Our starting design was a 115-residue nanobody, modelled against a helical face of the ribonuclease VapC and its adjoining loops.

Target sequence: MLYLLDTNSYIYLLSGTYPSLASRVAASDAGSIGMSAIVFAELAIGSANGKLPPIDVIDDILAATPLIAFDEVAARAYARVPFRRARFDRLLAAHALSIGAVVVTNNEADFADVPGLKIENWTKA

Starting nanobody, numbered sequentially rather than by an antibody scheme: QVQLVESGGALVQPGGSLRLSCAASGFTERPLLDRWYRQAPGKEREWVAGMLRVTGETSYEDSVKGRFTISRDDARNTVYLQMNSLKPEDTAVYYCNVLTKRGYWGQGTQVTVSS

Modelled complex:
Amino acid sequence: MLYLLDTNSYIYLLSGTYPSLASRVAASDAGSIGMSAIVFAELAIGSANGKLPPIDVIDDILAATPLIAFDEVAARAYARVPFRRARFDRLLAAHALSIGAVVVTNNEADFADVPGLKIENWTKA
Amino acid sequence: QVQLVESGGALVQPGGSLRLSCAASGFTERPLLDRWYRQAPGKEREWVAGMLRVTGETSYEDSVKGRFTISRDDARNTVYLQMNSLKPEDTAVYYCNVLTKRGYWGQGTQVTVSS
């Protein structure tokens, strides 16, 4: 099973806020967690604006986690995602649909309207 | 040629302590996780403990929380598992695992907790 963590899940992981999230990541199989290029873009914009985590920490994650390109299949899947104002989560949902991945999020309601999307919350025990 | 070499496995009495070591060499990739797994006879290999390399945050399987501690010596490129208050159910082969883009495994070291 392939998992894509949303941006907040990476922030929580790196801050240590949720031990259950850390445990699920630590127990994961090699290659089972990917980073969406959409999530990387959101983290990178945050870093460029002086927010944590800094870009070098994000680069360390990429050394061990495949960066998954947002390609034509993902772009076509975007038309199937209901329009919302929070555009990064809409693109992440399309990306996950395009590759059959599960979105890992603590904000399930942000994704509940997306048909066919698999969602898990690793902040819950 | 990546190598992970576990050591420190022994026979101990219930309530005893052991420290396992995992010496790593040959990595050219940056690891994400240092981990310990174990496999008891007739059971599947299970995750025991992990450390996120970028933050140093540790995580533990519920049955070992408070008894086991994962740690790392960066200078020696060595990961440790301190096991306290050992129980017979902790008897297993313990494996070191390092996660990069792929998982690397050591050969395992036997821990036996018995009277």

Let's look at how it sat. From CDR1, R30 formed a salt bridge with target D60, R35 hydrogen-bonded to the target backbone at A26 and S28, and L32 and L33 rested on target A64 and A26. CDR2 covered target L13, L14, S23 and D60, while CDR3 reached target A30, A63 and A64. Framework W47 lay across target S23, A26 and A27.

All structures and binding effects here are model predictions, and none was measured experimentally.

## Trial 1: G50N and S59F

We began in CDR2, where G50 grazed target A26 and S59 rested against target S23. Replacing them with asparagine and phenylalanine reduced predicted binding. The variant could not be placed reliably; either larger side chain may have crowded the target helix.

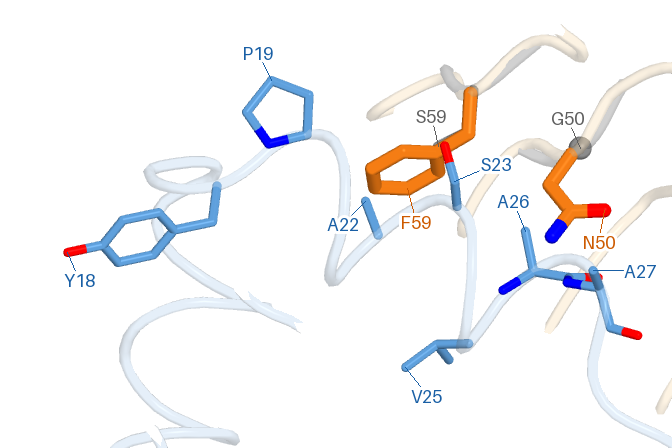
G50N and S59F overlaid on the earlier pose near target S23 and A26, with old side chains gray, new ones orange and target residues blue. Only one of the repeated predictions is pictured each time, with dashes for its possible hydrogen bonds; a bond that most other predictions lack is treated as absent in the text.

## Trial 2: L32W and L99A

L32 in CDR1 touched target A64, and L99 in CDR3 touched target A30. Enlarging the first and shortening the second was computed to be unfavorable. No dependable pose emerged, so added bulk and lost nonpolar contact both remained possible causes.

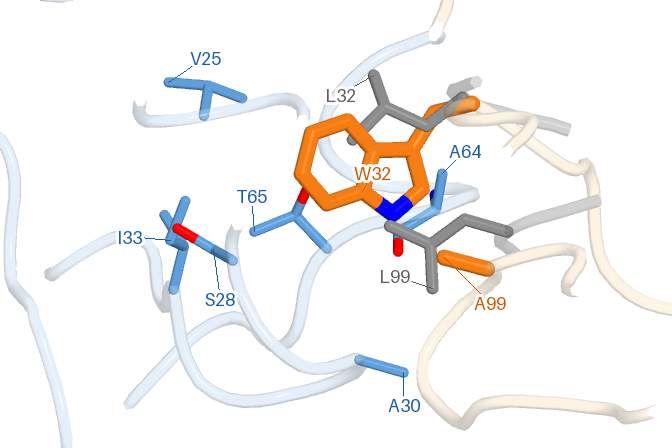
L32W and L99A beside target A30 and A64.

## Trial 3: K101L and G103I

In CDR3, K101 lay against target A63 and A64, while G103 skimmed target A30. With leucine and isoleucine there, predicted binding was reduced. The pose was uncertain, though losing glycine's flexibility may have disturbed the loop.

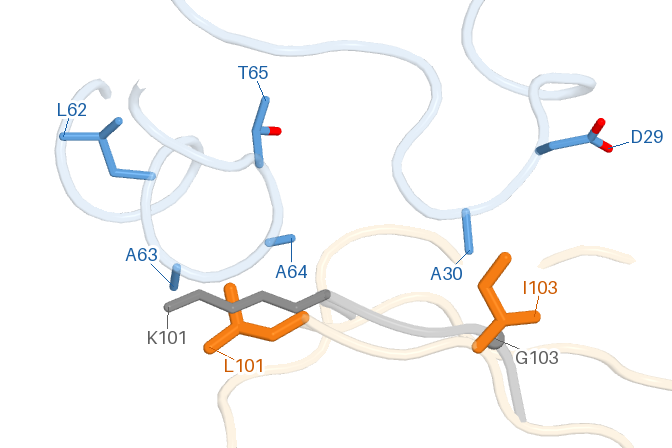
K101L and G103I overlaid on the earlier pose near target A30, A63 and A64.

## Trial 4: R30N and T55E

R30 supplied the salt bridge to target D60, and T55 in CDR2 touched target L14. This pair of replacements was computed to be unfavorable, with no trustworthy pose. Asparagine cannot form a salt bridge, and glutamate would bring charge beside a leucine; either could have mattered.

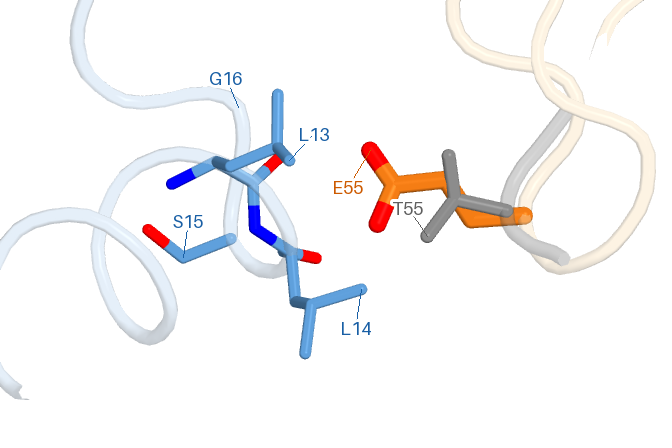
T55E overlaid on the earlier pose near target L14.

## Trial 5: L99W

Next, the leucine touching target A30 became tryptophan, with nothing else altered. Predicted binding was reduced. The model did not settle on a pose, so no contacts explained the result.

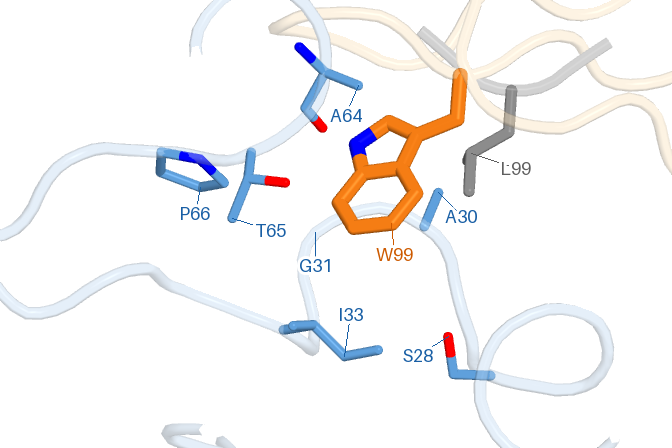
L99W near target A30, A64 and T65.

## Trial 6: R30N and K101R

Here R30, the partner of target D60, became asparagine, and K101, beside target A63 and A64, became arginine. The combination was computed to be unfavorable and gave no reliable placement. Position 101 kept its charge, making the missing salt bridge the likelier, though unproven, cause.

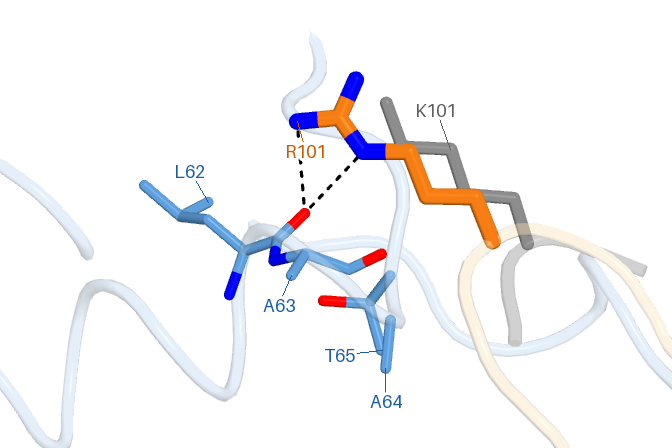
K101R beside target A63 and A64.

## Trial 7: V54P

V54 in CDR2 leaned on target D60. With proline in its place, predicted binding was improved, and this became the working design. P54 kept that contact, and binder L32 gained one with target I61. Proline restricts the backbone, so it may have held the loop in a shape suited to this surface.

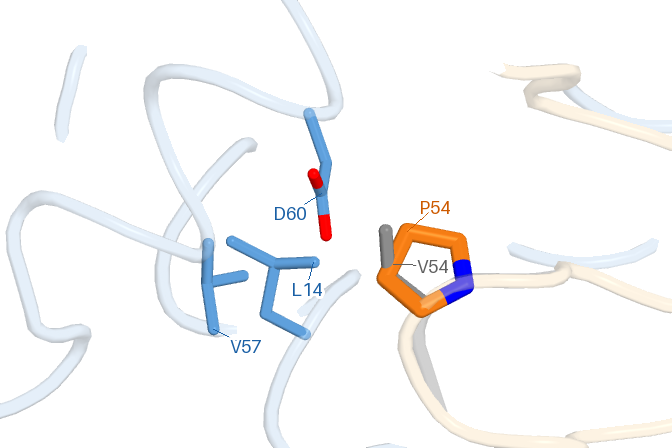
V54P near target L14, V57 and D60.

## Trial 8: R30N and L52Y

R30 both rested on target D60 and paired with its charge, while L52 in CDR2 met target L13. Asparagine and tyrosine at these positions greatly reduced predicted binding. Without a credible pose, we could not separate the lost charge from the added ring.

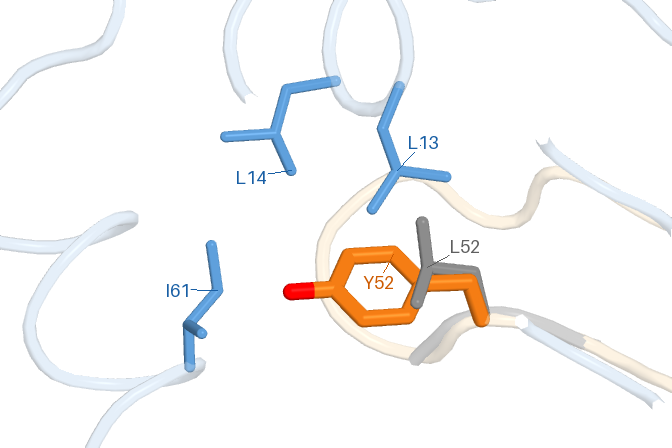
L52Y overlaid on the earlier pose near target L13 and L14.

## Trial 9: R35M and G103A

R35 hydrogen-bonded to the target backbone at A26 and S28, and G103 just brushed target A30. Their replacement was computed to be strongly unfavorable, leaving the pose unresolved. Methionine cannot donate those hydrogen bonds, although the alanine may also have contributed.

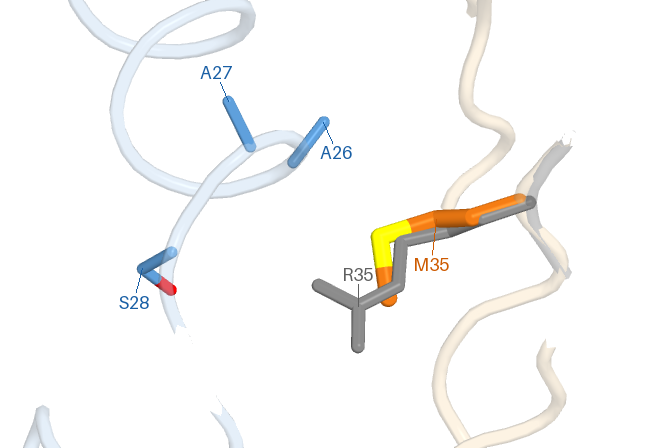
R35M overlaid on the earlier pose near target A26 and S28.

## Trial 10: R35K

What about lysine alone in place of the arginine bonded to target A26 and S28? Predicted binding was sharply reduced, and no reliable pose was found. Positive charge was apparently not enough. Arginine's longer, flat guanidinium end can probably span backbone carbonyls in a way that lysine cannot.

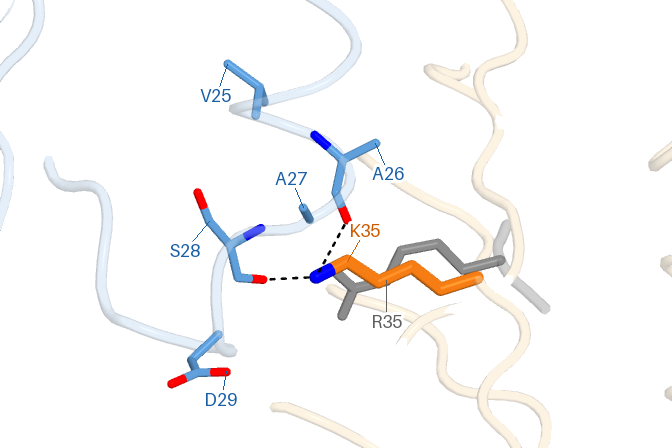
R35K near target A26 and S28.

## Trial 11: L33F and T55V

L33 sat on target A26, and T55 on target L14. Phenylalanine and valine together were computed to be favorable, and both joined P54 in the working design. F33 reached target V25 as well as A26, while V55 stayed against L14. The ring probably covered more nonpolar surface, and valine offered the target leucine a methyl in place of a hydroxyl. Neither replacement was tested alone.

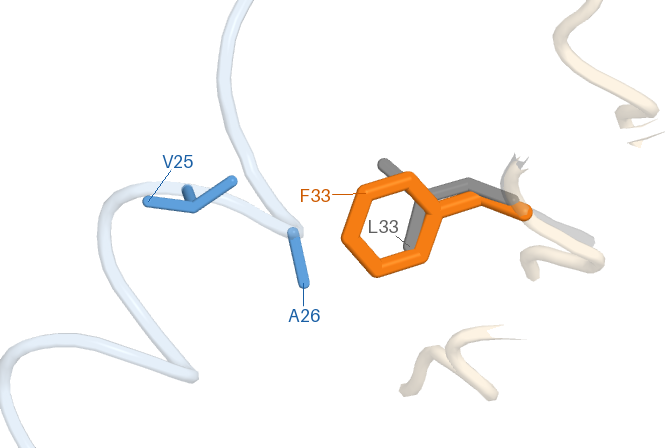
L33F beside target V25 and A26.

## Trial 12: K101R

K101, now touching target A64, was replaced by arginine on its own. Predicted binding was essentially unchanged, and the working design kept lysine. R101 hydrogen-bonded to the target backbone at L62 and A63 and lay against A63 and A64. Those extra contacts brought no clear benefit, perhaps because they merely displaced bonds to water.

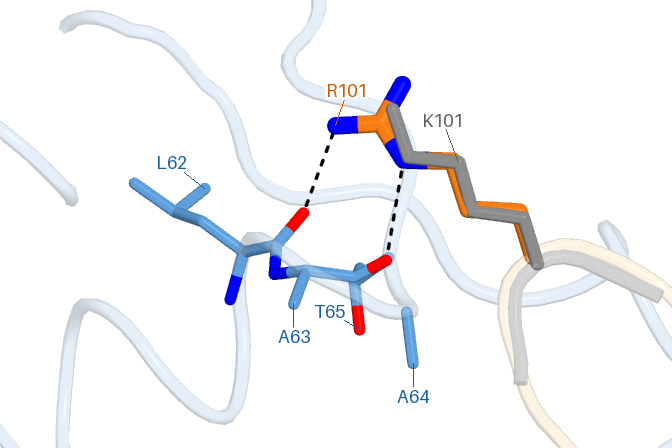
K101R beside target L62, A63 and A64.

## Trial 13: F33M and R35H

F33 covered target V25 and A26, near R35's bonds to the target backbone. With methionine and histidine there, predicted binding was heavily reduced. The placement was uncertain. Histidine's shorter reach fitted the earlier trouble with replacing R35, but losing the phenyl ring could also have counted.

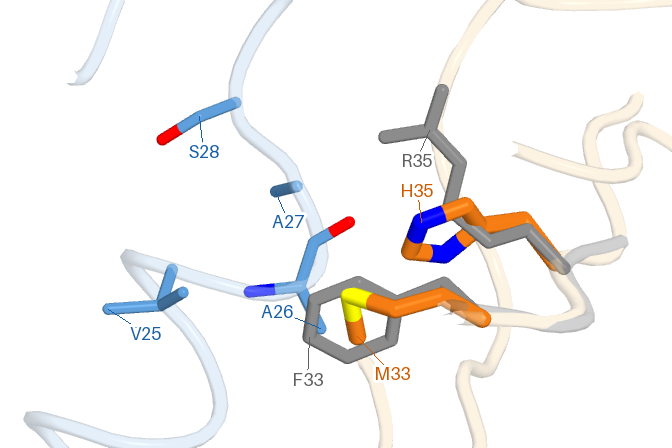
F33M and R35H overlaid on the earlier pose near target V25, A26 and S28.

## Trial 14: L52F and E57P

Back in CDR2, L52 touched target L13, and E57 lay at the fringe of target S15 and G16. Phenylalanine and proline were computed to be very unfavorable, with no convincing pose. The ring may have fitted poorly, or proline may have bent the backbone here.

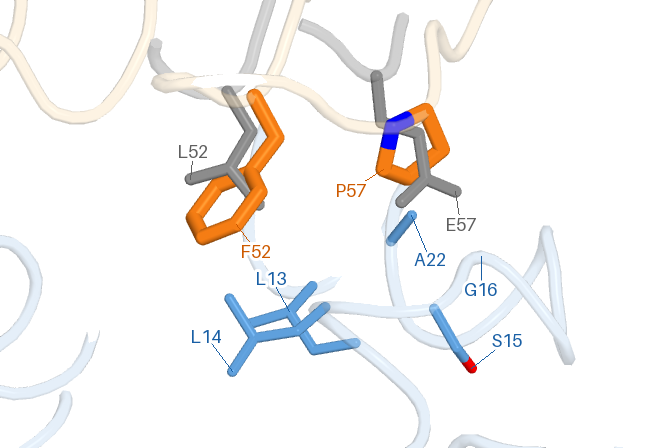
L52F and E57P near target L13, S15 and G16.

## Trial 15: E57V and L99W

E57, only loosely near target S15 and G16, became valine, and L99, on target A30, became tryptophan. Predicted binding was greatly improved, and both entered the working design.

Binder V57 settled against target G16. W99 contacted target A30 and T65 and hydrogen-bonded to the backbone of A64. Elsewhere, binder R30 gained a hydrogen bond to the backbone of target D59, L52 reached target L14, and the backbone of framework Y60 bonded to target S23.

Removing a charge and adding a broad ring with a hydrogen-bond donor may have let the whole interface sit closer. But recall that L99W alone was unfavorable in the starting design. Its effect may have depended on V57 or the intervening replacements, so we could credit only the pair.

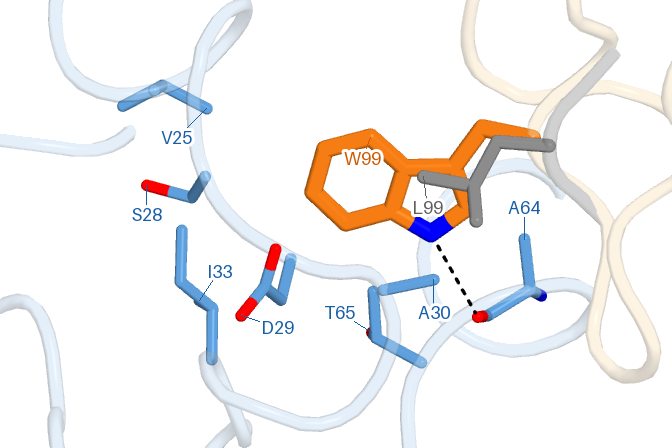
L99W beside target A30, A64 and T65.

## Trial 16: L32K and K101I

L32 nestled against target I61 and A64, whereas K101 now only skirted target A63 and A64. Lysine and isoleucine in their places were computed to be strongly unfavorable. No firm pose emerged. Putting charge against a nonpolar patch seemed the likelier problem, though it was not isolated.

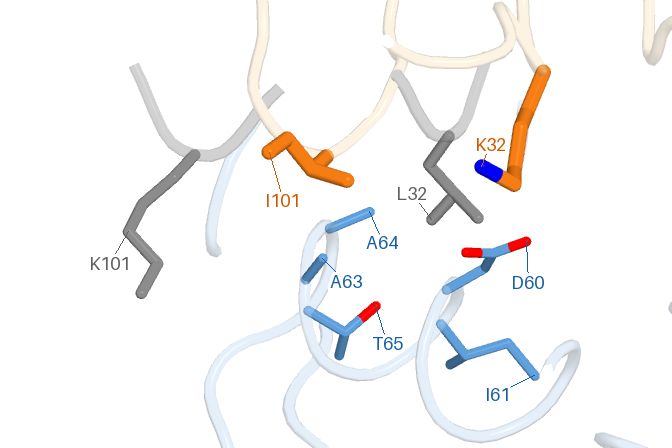
L32K and K101I near target I61, A63 and A64.

## Trial 17: L52I

L52, lying against target L13 and L14, was exchanged for its isomer. Predicted binding was markedly reduced, and the variant could not be positioned reliably. Isoleucine is similarly hydrophobic but branches nearer the backbone, so shape probably mattered, consistent with the aromatic variants here.

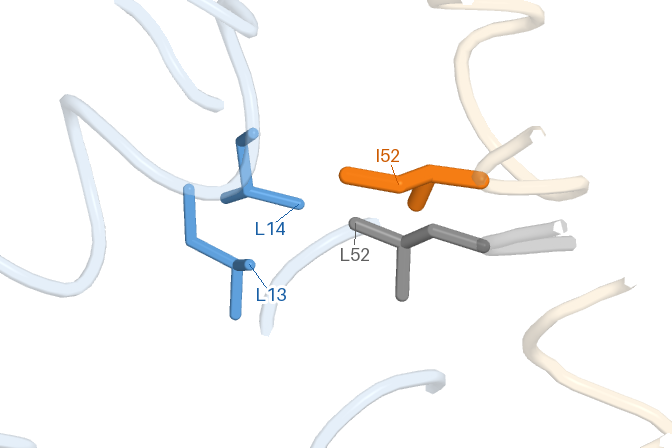
L52I beside target L13 and L14.

## Trial 18: S59Y

S59, against target A22 and S23, became tyrosine. This was computed to be strongly unfavorable. Y59 still touched target A22 and gained a hydrogen bond to the backbone of target L13. However, binder R30 lost its bond to target D59, V57 left target G16, and Y60 lost its bond to target S23. The large ring probably pushed the partners out of their close fit.

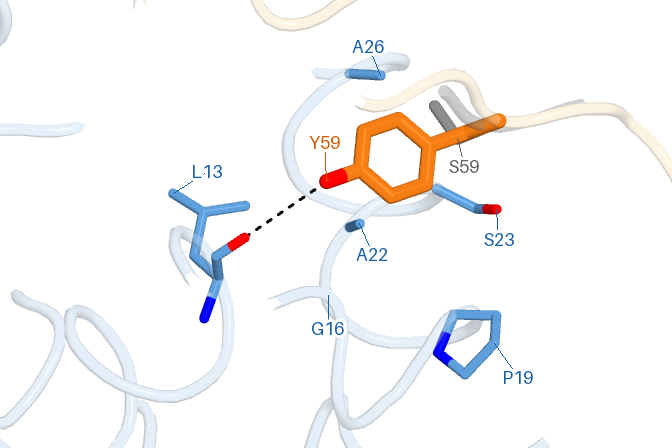
S59Y near target L13, A22 and S23.

## What the target wanted

The best design overall came from trial 15 and carried L33F, V54P, T55V, E57V and L99W. Its predicted binding was greatly improved over the start, with a confidently modelled interface.

Final sequence: QVQLVESGGALVQPGGSLRLSCAASGFTERPLFDRWYRQAPGKEREWVAGMLRPVGVTSYEDSVKGRFTISRDDARNTVYLQMNSLKPEDTAVYYCNVWTKRGYWGQGTQVTVSS

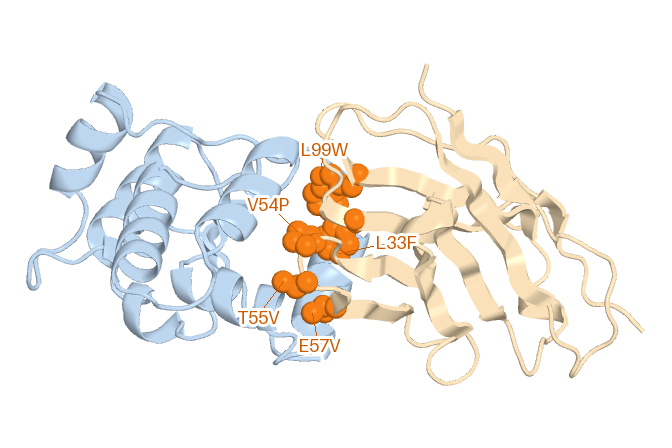
The final complex, with the target pale blue, the binder pale orange and side chains differing from the start as orange spheres.

The predictions favored a largely nonpolar binding face held by arginines. Binder R35 bonded to the target backbone at A26 and S28, and even lysine could not substitute. Binder R30 paired with target D60; every variant lacking it fared worse, though each carried another replacement.

Around these, the predictions favored leucine at binder position 52 against target L13 and L14, proline at 54 beside target D60, and a small serine at 59 against target A22 and S23. Binder L32 covered target I61 and A64, and W47 stayed, untested, over target S23, A26 and A27. Binder F33 and V55, on target V25, A26 and L14, were favored as a pair, as were binder V57 and W99, on target G16, A30 and T65. Position 101 accepted lysine or arginine.

The predictions argued against replacing R35, reshaping L52 or putting an aromatic ring at 59, and less directly against charge at 32 or 55. They also favored judging the interface as a whole, since a new hydrogen bond in one place could come with larger losses elsewhere.